# Minibinder design against a CarD-like RNAP-interacting domain

The target is a CarD-like/TRCF RNAP-interacting domain-containing protein from Bacillota.

Target sequence: MNKPSKSKEEKKDAPQFPTYKGKPLVRCGDVIYYGSMRDKYVIKLEIKSKKRVLDMDVADKVTIQLMYTDPDIRSRKQIVKSSIKDGLYLAMDIADAWLERALAE

Starting binder: PSEEERREFERRVRELRRKFRERMAGLRRQLRRAPDERTKRFAIKMMRQAREEFAEKMEEEERRYQ

Computed backbone of the complex, before any changes:
């Protein structure tokens, strides 16, 4: 759980969510939503495994999913494309490229 | 089951519950900040999906334990 102050942040003129390359990035445990659910597409990243590097747990396998945000699309069809990448940084780079392309169309 | 197996099961269950709570908390923030009904409905759908995934993972852990 993040901070109990999330509701207080919502009432202030604080930024809505942290951003990456100008787009919202919302961590929901091992799942990260990149982009805005108000747009036609959003990215869902999921950390599937972690590995130990220099006494730290770092993401290992990360699933990237480009999703329609239309709630009326059947759940099986919600995912436009999917990939698994090694490490969170590579996954974010691919996610941003997918999302930018999708939103430009 | 041994005490070691029971402790490991309880640890895994606590971890699943923690991850589920964190996912739901993030999705609730998305829901609260949704500007329209379409976006609210998508966030609610994602919350339902998270609940279903949590239930499936709990069933899997119970089967592995016994």
């Amino acid at each position: 759980m993040n901070k109990p102050s999330k509701s207080k942040e919502e009432k202030k003129d604080a930024p809505q969510f942290p951003t990456y390359k100008g787009k919202p990035l919302v961590r929901c445990g091992d799942v990260i939503y990149y982009g805005s659910m108000r747009d036609k597409y959003v990215i869902k990243l999921e950390i599937k495994s972690k590995k130990r590097v220099l006494d730290m747990d770092v993401a290992d396998k990360v699933t990237i999913q480009l999703m329609y945000t239309d709630p009326d699309i059947r759940s099986r069809k919600q995912i436009v494309k999917s990939s698994i990448k090694d490490g969170l940084y590579l996954a974010m780079d691919i996610a941003d490229a997918w999302l930018e392309r999708a939103l430009a169309e | 089951p041994s005490e070691e197996e029971r402790r490991e099961f309880e640890r895994r269950v606590r971890e699943l519950r923690r991850k589920f709570r964190e996912r739901m908390a993030g999705l609730r923030r998305q829901l609260r900040r949704a500007p329209d009904e379409r976006t609210k409905r998508f966030a609610i759908k994602m919350m339902r999906q998270a609940r279903e995934e949590f239930a499936e993972k709990m069933e899997e852990e119970e089967r592995r334990y016994q």

All structures and binding effects described here come from computation, and none has been measured.

## The second helix, the connecting loop and their partners

Step 1 makes the replacement K45Q in the binder's second helix. Lys45 lies against the target's Pro71 and Ser75, and hydrogen-bonds to Gln78 and the backbone of Pro71 and Ile73. The variant is expected to be a much weaker binder. Gln45 only grazes these residues, probably because a shorter, neutral side chain cannot deliver lysine's charged amine to the backbone oxygens.

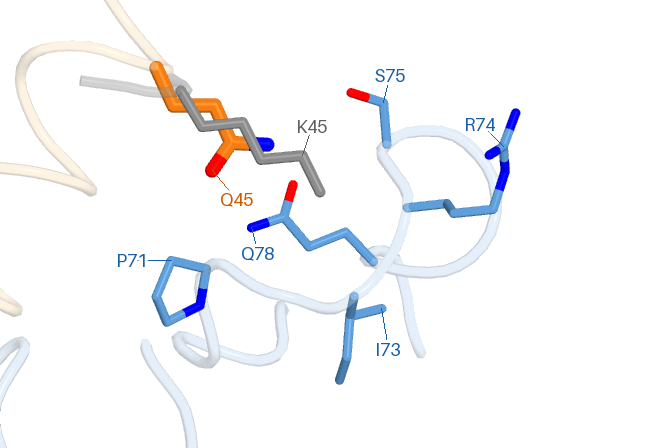
K45Q beside target Pro71, Ile73, Ser75 and Gln78, with the old side chain gray, the new one orange and target residues blue. The close-ups each come from a single predicted structure, whose polar contacts are dashed; the description keeps to bonds found in a majority of the models.

Step 2 tries P35E in the loop between the binder's helices, where Pro35 rests on the target's Arg38. Expected binding is about the same, and the starting design remains the baseline. Glu35 finds no lasting partner, although the binder's Asp36 now forms a salt bridge with that arginine. The proline contact appears dispensable.

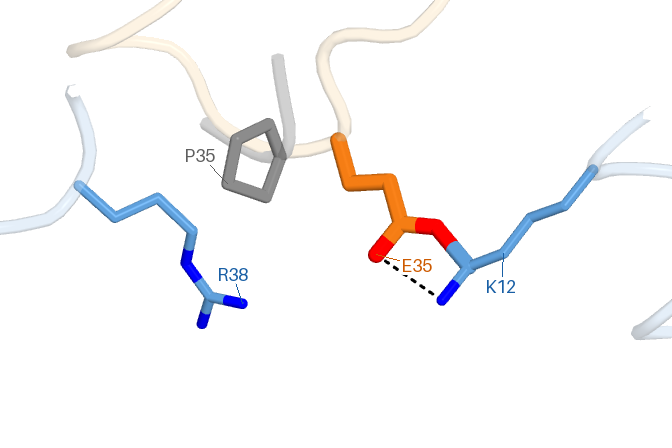
P35E with target Lys12 and Arg38.

Step 3 combines E22M in the first helix with E53K in the second. Glu22 touches the target's Gly29, and Glu53 forms a salt bridge with its Lys44. A much weaker binder is expected. The binder shifts position, Met22 makes only glancing contact, and Lys53 has no stable partner. Putting a positive charge near the target's Lys44 may be the problem, but neither replacement is tested alone.

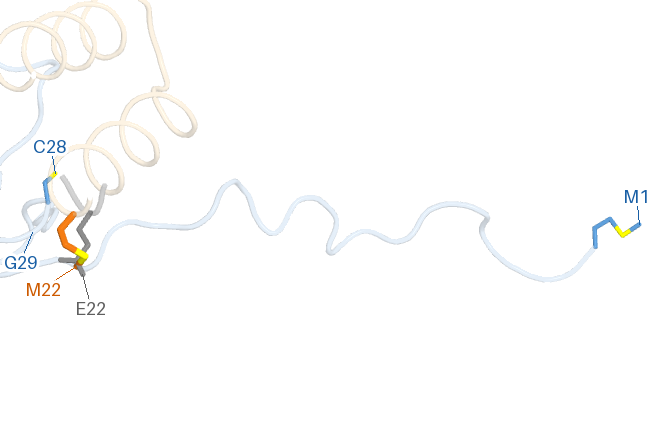
E22M with target Met1, Cys28 and Gly29.

In step 4, L27Q and M46F change binder residues that lie against the target's Tyr33 and Met67, respectively. This pair is also expected to be a much weaker binder, and it cannot be placed reliably on the target. A polar amide and a rigid ring could each disturb close nonpolar packing, though their effects cannot be separated.

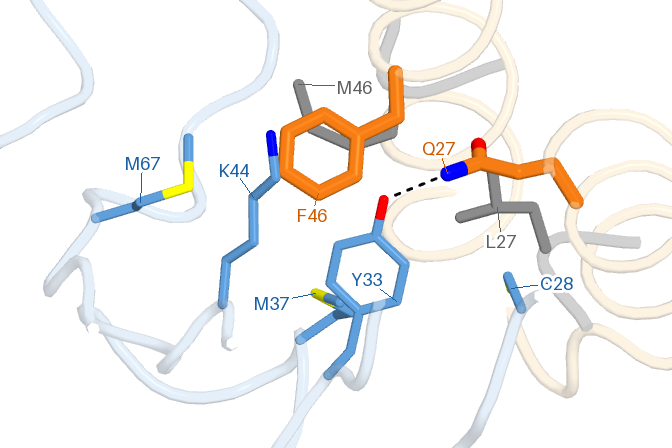
M46F and L27Q with target Cys28, Tyr33, Met37, Lys44 and Met67.

Step 5 pairs P35D with Q49E. Pro35 sits against the target's Arg38, while Gln49, in the second helix, just brushes its Lys44. The result is expected to be a stronger binder and becomes the baseline, carrying both replacements forward. Asp35 forms a salt bridge with the target's Arg38, and Glu49 hydrogen-bonds to its Ser75. Either new link could explain the gain, which comes despite the loss of the binder's Glu53 salt bridge.

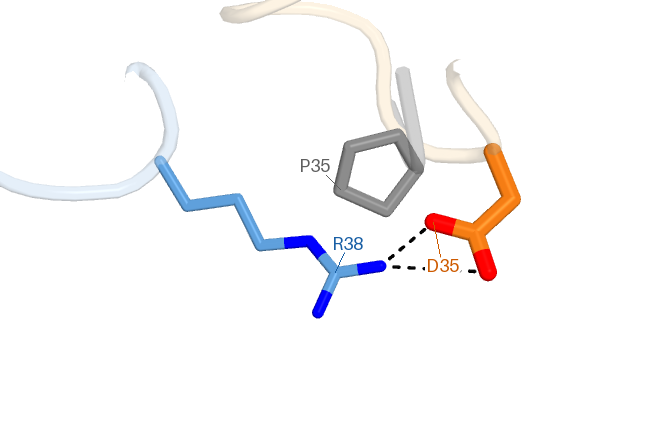
P35D with target Arg38.

Step 6 introduces K45F and E49H, replacing the lysine that bonds to the target's Pro71, Ile73 and Gln78 and the glutamate that bonds to its Ser75. The variant is expected to be a far weaker binder than the new baseline, and its placement is uncertain. Phenylalanine cannot supply lysine's hydrogen bonds, which fits step 1, but His49 may contribute too.

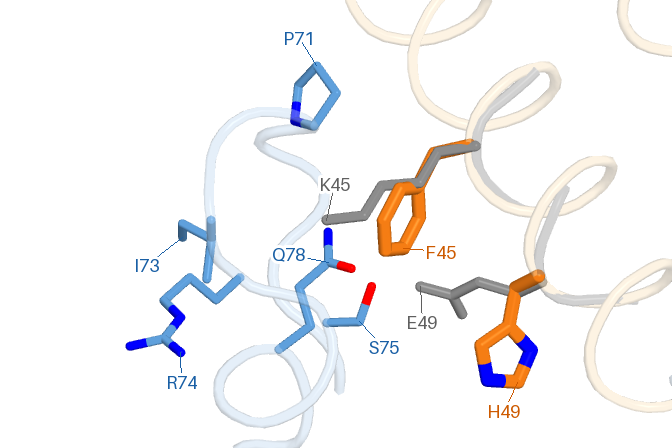
K45F and E49H, laid onto the earlier design's pose, with target Pro71, Ile73, Arg74, Ser75 and Gln78.

## The centre and edges of the two-helix face

Step 7 makes L27A alone. In the baseline, this first-helix leucine contacts the target's Cys28 and Tyr33. The expectation is a much weaker binder. Ala27 loses touch with the target and the binder moves, giving up the salt bridge from its Arg23 to the target's Glu46 and the contact from its Met46 to Met67. Leucine's bulk seems to help seat both helices.

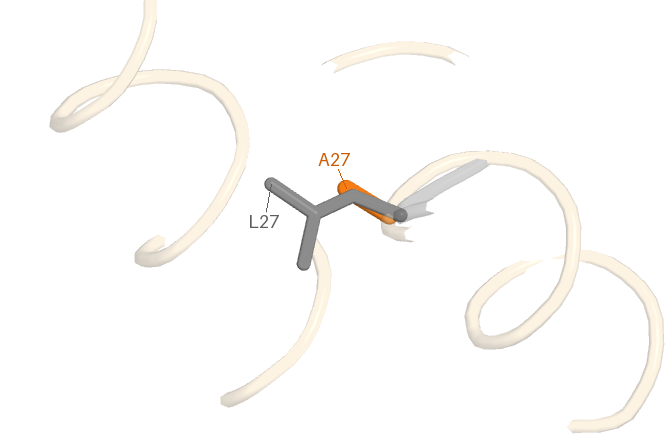
L27A, with the old binder laid onto the new pose and no target residue near enough to draw.

Step 8 is R41K, at a second-helix arginine that touches the target's Pro71 and forms a salt bridge with its Asp72. Expected binding is essentially unchanged, so the baseline stands. Lys41 keeps the proline contact without the salt bridge, suggesting that this charge pair adds little.

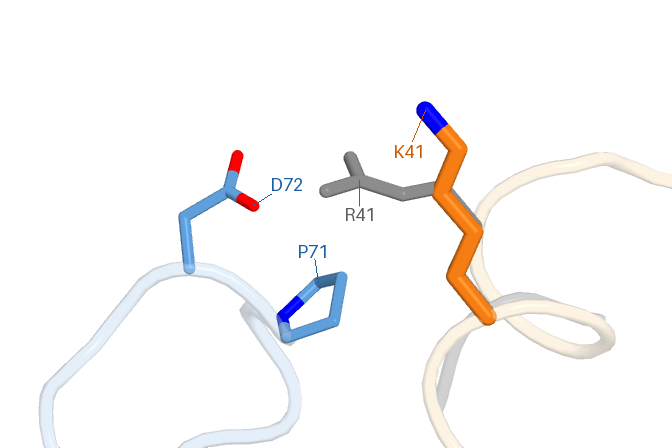
R41K with target Pro71 and Asp72.

Step 9 brings in E22Y and R38Y. The binder's Glu22 skims the target's Cys28 and Gly29, while the binder's Arg38 lies against the target's own Arg38 and hydrogen-bonds to Thr69. The double variant is expected to be a much weaker binder, with no dependable bound arrangement. Position 38 is the likelier cause, since it has more contact to lose, but this is an inference.

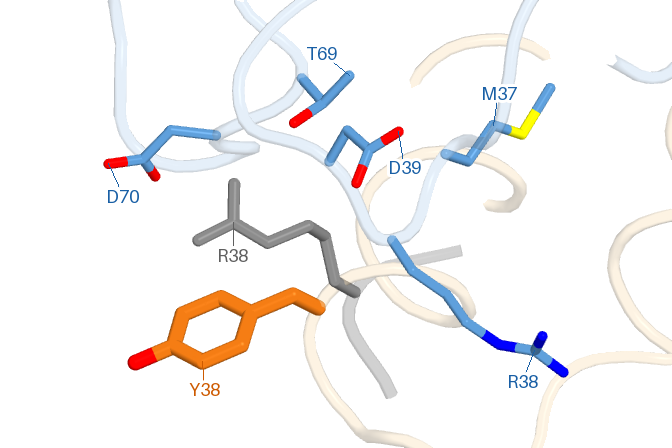
R38Y with target Met37, Arg38, Asp39, Thr69 and Asp70.

Step 10 combines R38S with E49V, replacing the binder's hydrogen-bond partners for the target's Thr69 and Ser75. A weaker binder is expected. Ser38 touches the target's Met37 instead, and Val49 scarcely reaches Ser75. Both hydrogen bonds disappear, as does the salt bridge from the binder's Lys19 to the target's Asp30. Short side chains probably cannot span these gaps, though each replacement's share is unknown.

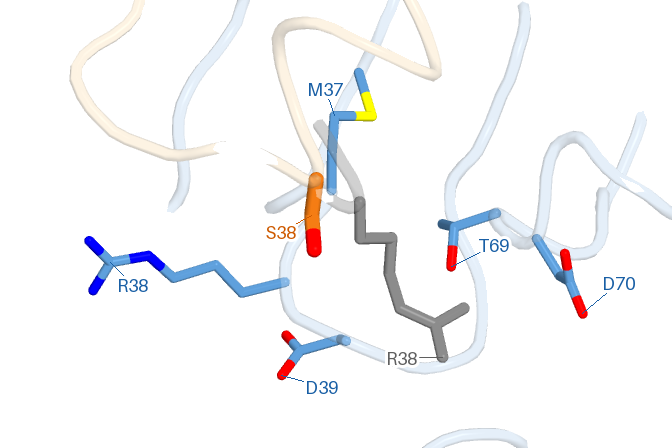
R38S with target Met37, Arg38, Asp39, Thr69 and Asp70.

Step 11 tests E22F alone, where the binder's glutamate only skims the target's Cys28 and Gly29. The variant is expected to bind about as well as the baseline and is not kept. Phe22 is equally peripheral. This tolerance of a large ring points suspicion toward E53K in step 3 and R38Y in step 9, without settling either case.

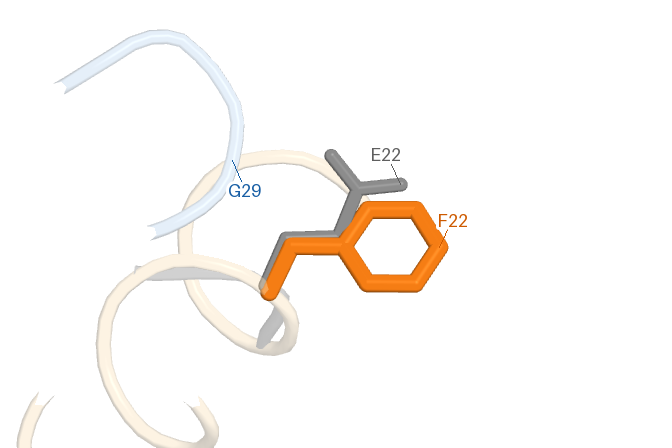
E22F near target Gly29, with the old binder laid onto the new pose.

Step 12 makes R41Y, again replacing the arginine beside the target's Pro71 and Asp72. No real change in binding is expected, and Arg41 stays. Tyr41 lies against the proline and has no salt bridge. Arginine, lysine and tyrosine all offer carbon surface to Pro71, which may be all this position needs.

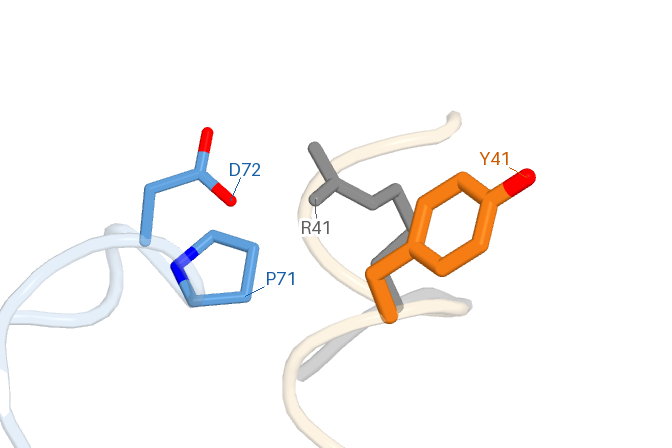
R41Y with target Pro71 and Asp72.

Step 13 joins K45E and E53L. Lys45 bonds to the target's Pro71, Ile73 and Gln78, while Glu53 now sits near a like charge, the target's Glu46. The pair is expected to make a weaker binder. Glu45 only touches Ser75, the binder's Glu49 loses its hydrogen bond there, and Leu53 finds no partner. Losing lysine's amine is again a plausible cause, but the contacts do not explain why the drop is smaller than with K45Q.

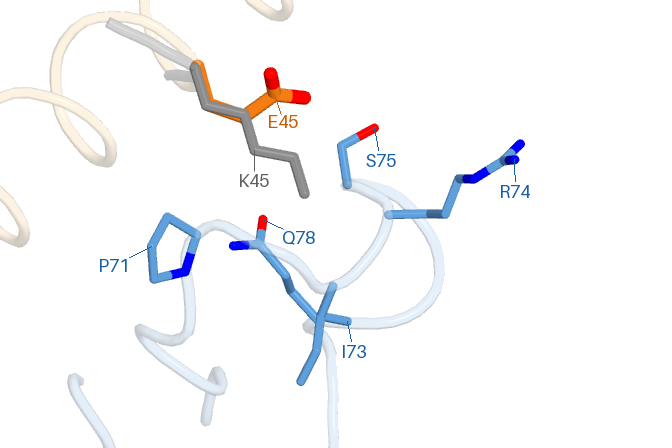
K45E with target Pro71, Ile73, Arg74, Ser75 and Gln78.

In step 14 the replacements are L27V and K57R. Leu27 contacts the target's Cys28 and Tyr33, whereas Lys57 has only a marginal contact with its Glu46. This design is expected to be a weaker binder. Val27 keeps Cys28 but loses Tyr33, the binder's Met46 leaves the target's Met67, and Arg57 stays unengaged. As with alanine, reduced reach at position 27 is the likely cost, although K57R is not tested separately.

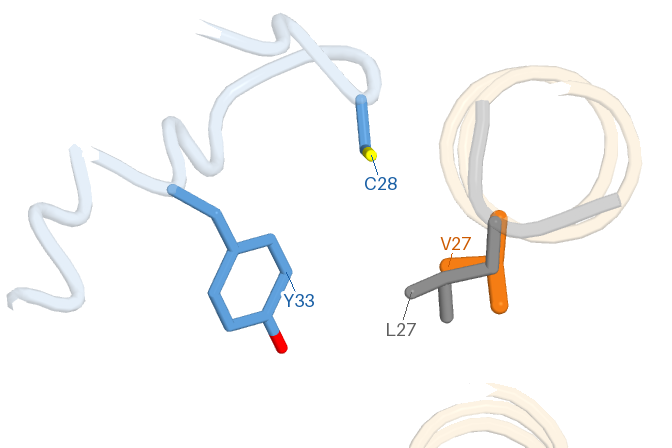
L27V with target Cys28 and Tyr33.

## Around the target's Met37 and Asp30

Step 15 makes K19A in the first helix and F42I in the second. Lys19 forms a salt bridge with the target's Asp30, and Phe42 nestles among its Met37, Val42, Met67 and Thr69. The variant is expected to be a far weaker binder. Ala19 loses the salt bridge, while Ile42 touches Met37, Thr69 and Pro71 but no longer Val42 or Met67. Both the missing charge and the poorer filling of this nonpolar patch could matter.

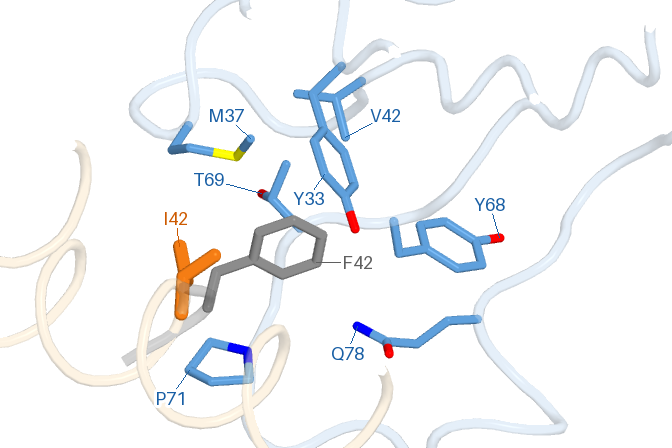
F42I with target Tyr33, Met37, Val42, Tyr68, Thr69, Pro71 and Gln78.

Step 16 pairs Q30K with T39L, on either side of the binder's loop. Gln30 touches the target's Phe17, Val26 and Met37, and Thr39 also touches Met37. A much weaker binder is expected here, and no trustworthy complex emerges. Lysine may bring charge into nonpolar surroundings, or leucine may crowd them, but the pair cannot distinguish these explanations.

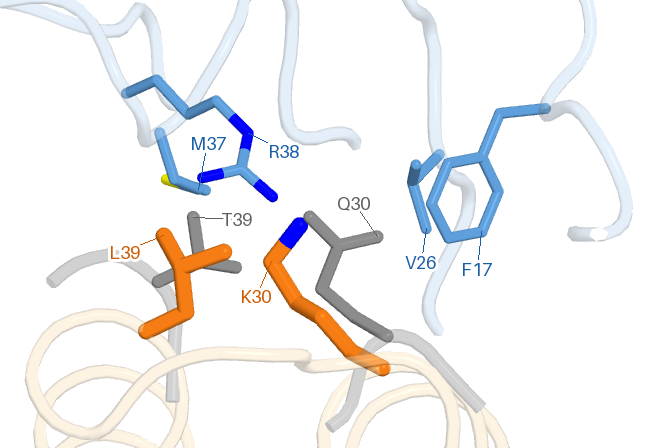
Q30K and T39L with target Phe17, Val26, Met37 and Arg38.

Step 17 is A43L, at a second-helix alanine with no persistent target contact. The variant is expected to be a stronger binder, and it takes over as the baseline. Leu43 reaches the target's Met37, while the binder's Gln30 loses contact with that residue. As the only replacement, it earns the credit, probably by filling unused space with a side chain that suits methionine's nonpolar surface.

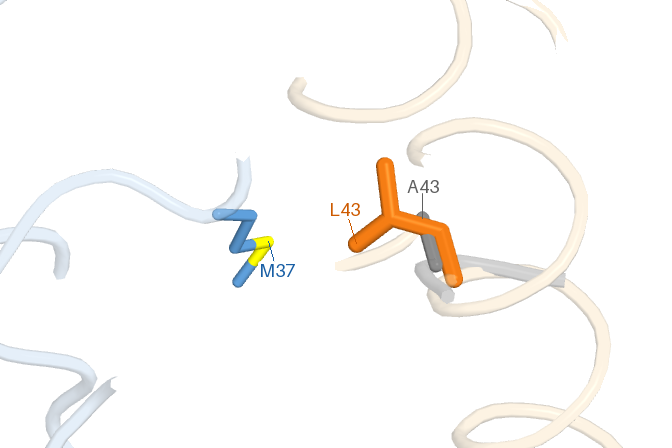
A43L with target Met37.

Step 18 combines K19R and Q30A. Lys19 pairs with the target's Asp30, and Gln30 now touches only its Val26. This too is expected to be a stronger binder, so both replacements enter the baseline. Arg19 forms salt bridges with the target's Asp30 and Glu46, and Ala30 rests on its Phe17. The binder's Asp35 and Asp36 gain hydrogen bonds to the target's Gln16, though Leu27 loses Tyr33. Arginine's broad charged group may serve both acids, and alanine may allow a closer fit, but neither effect is isolated.

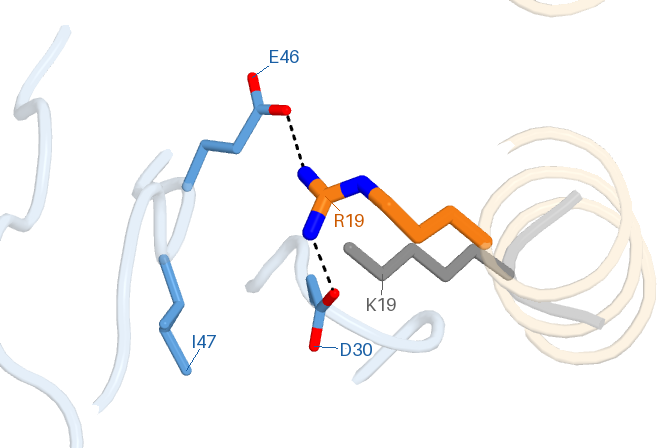
K19R with target Asp30, Glu46 and Ile47.

Step 19 tries R23H with F42H. The binder's Arg23 touches the target's Val31 and forms a salt bridge with Glu46, despite the nearby Lys44. Phe42 contacts the target's Tyr33, Met37, Val42, Met67 and Thr69. The expectation is a much weaker binder. His23 keeps Val31 and hydrogen-bonds to Tyr33 but loses the salt bridge, and His42 retains only Met37 and Thr69. Like isoleucine, histidine seems to cover this patch poorly, though R23H may share the blame.

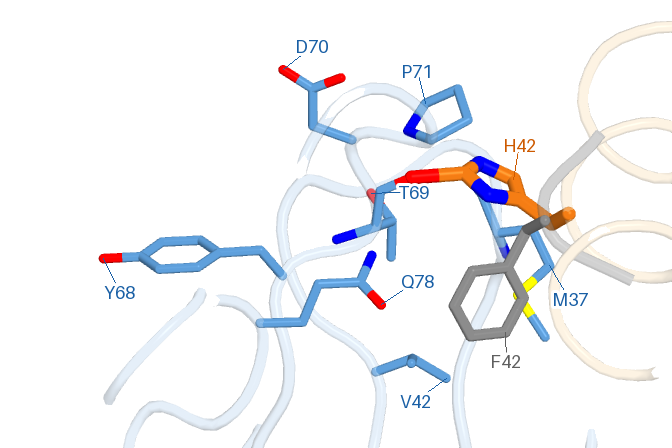
F42H with target Met37, Val42, Tyr68, Thr69, Asp70, Pro71 and Gln78.

## What this target wants from a binder

The best design is the baseline from step 18, carrying K19R, Q30A, P35D, A43L and Q49E. It is expected to be a much stronger binder than the starting design, and its interface is predicted with confidence.

Final binder: PSEEERREFERRVRELRRRFRERMAGLRRALRRADDERTKRFLIKMMREAREEFAEKMEEEERRYQ

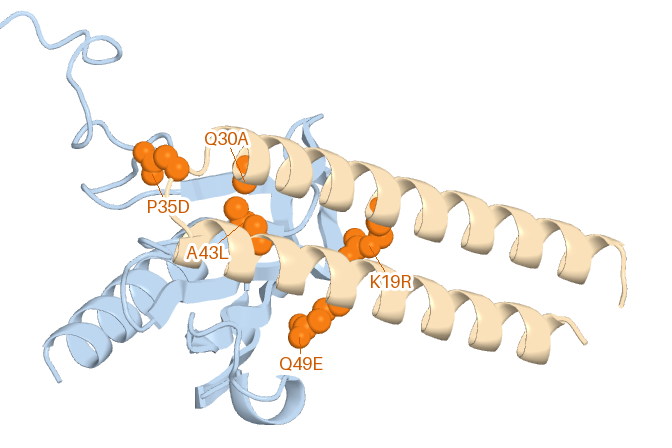
The whole final complex, with the target pale blue, the binder pale orange and side chains that differ from the start as orange spheres.

The predictions favor a nonpolar centre, with binder Phe42, Leu43 and Met46 covering the target's Tyr33, Met37, Val42 and Met67, and Leu27 beside its Cys28. Single replacements support leucine over alanine at both 27 and 43, while the case for Phe42 and Met46 rests on paired changes. Small residues at binder positions 30 and 39 fit against the target's Phe17.

Around that centre, the predictions favor well-placed polar groups. The clearest is binder Lys45, whose amine reaches the target's Gln78 and the backbone of Pro71 and Ile73. With support only from paired changes, they also favor binder Arg19 and Arg23 facing the target's Asp30 and Glu46, Asp35 beside its Arg38 and Gln16, binder Arg38 bonding to Thr69, and Glu49 bonding to Ser75.

The predictions argue against replacing Lys45 or shrinking Leu27. More tentatively, they disfavor smaller or more polar side chains at 42, larger ones at 30 and 39 together, and a positive charge at 53. Binder positions 22 and 41 tolerate the single replacements tried, and position 41 shows that a modelled salt bridge can disappear with little predicted cost.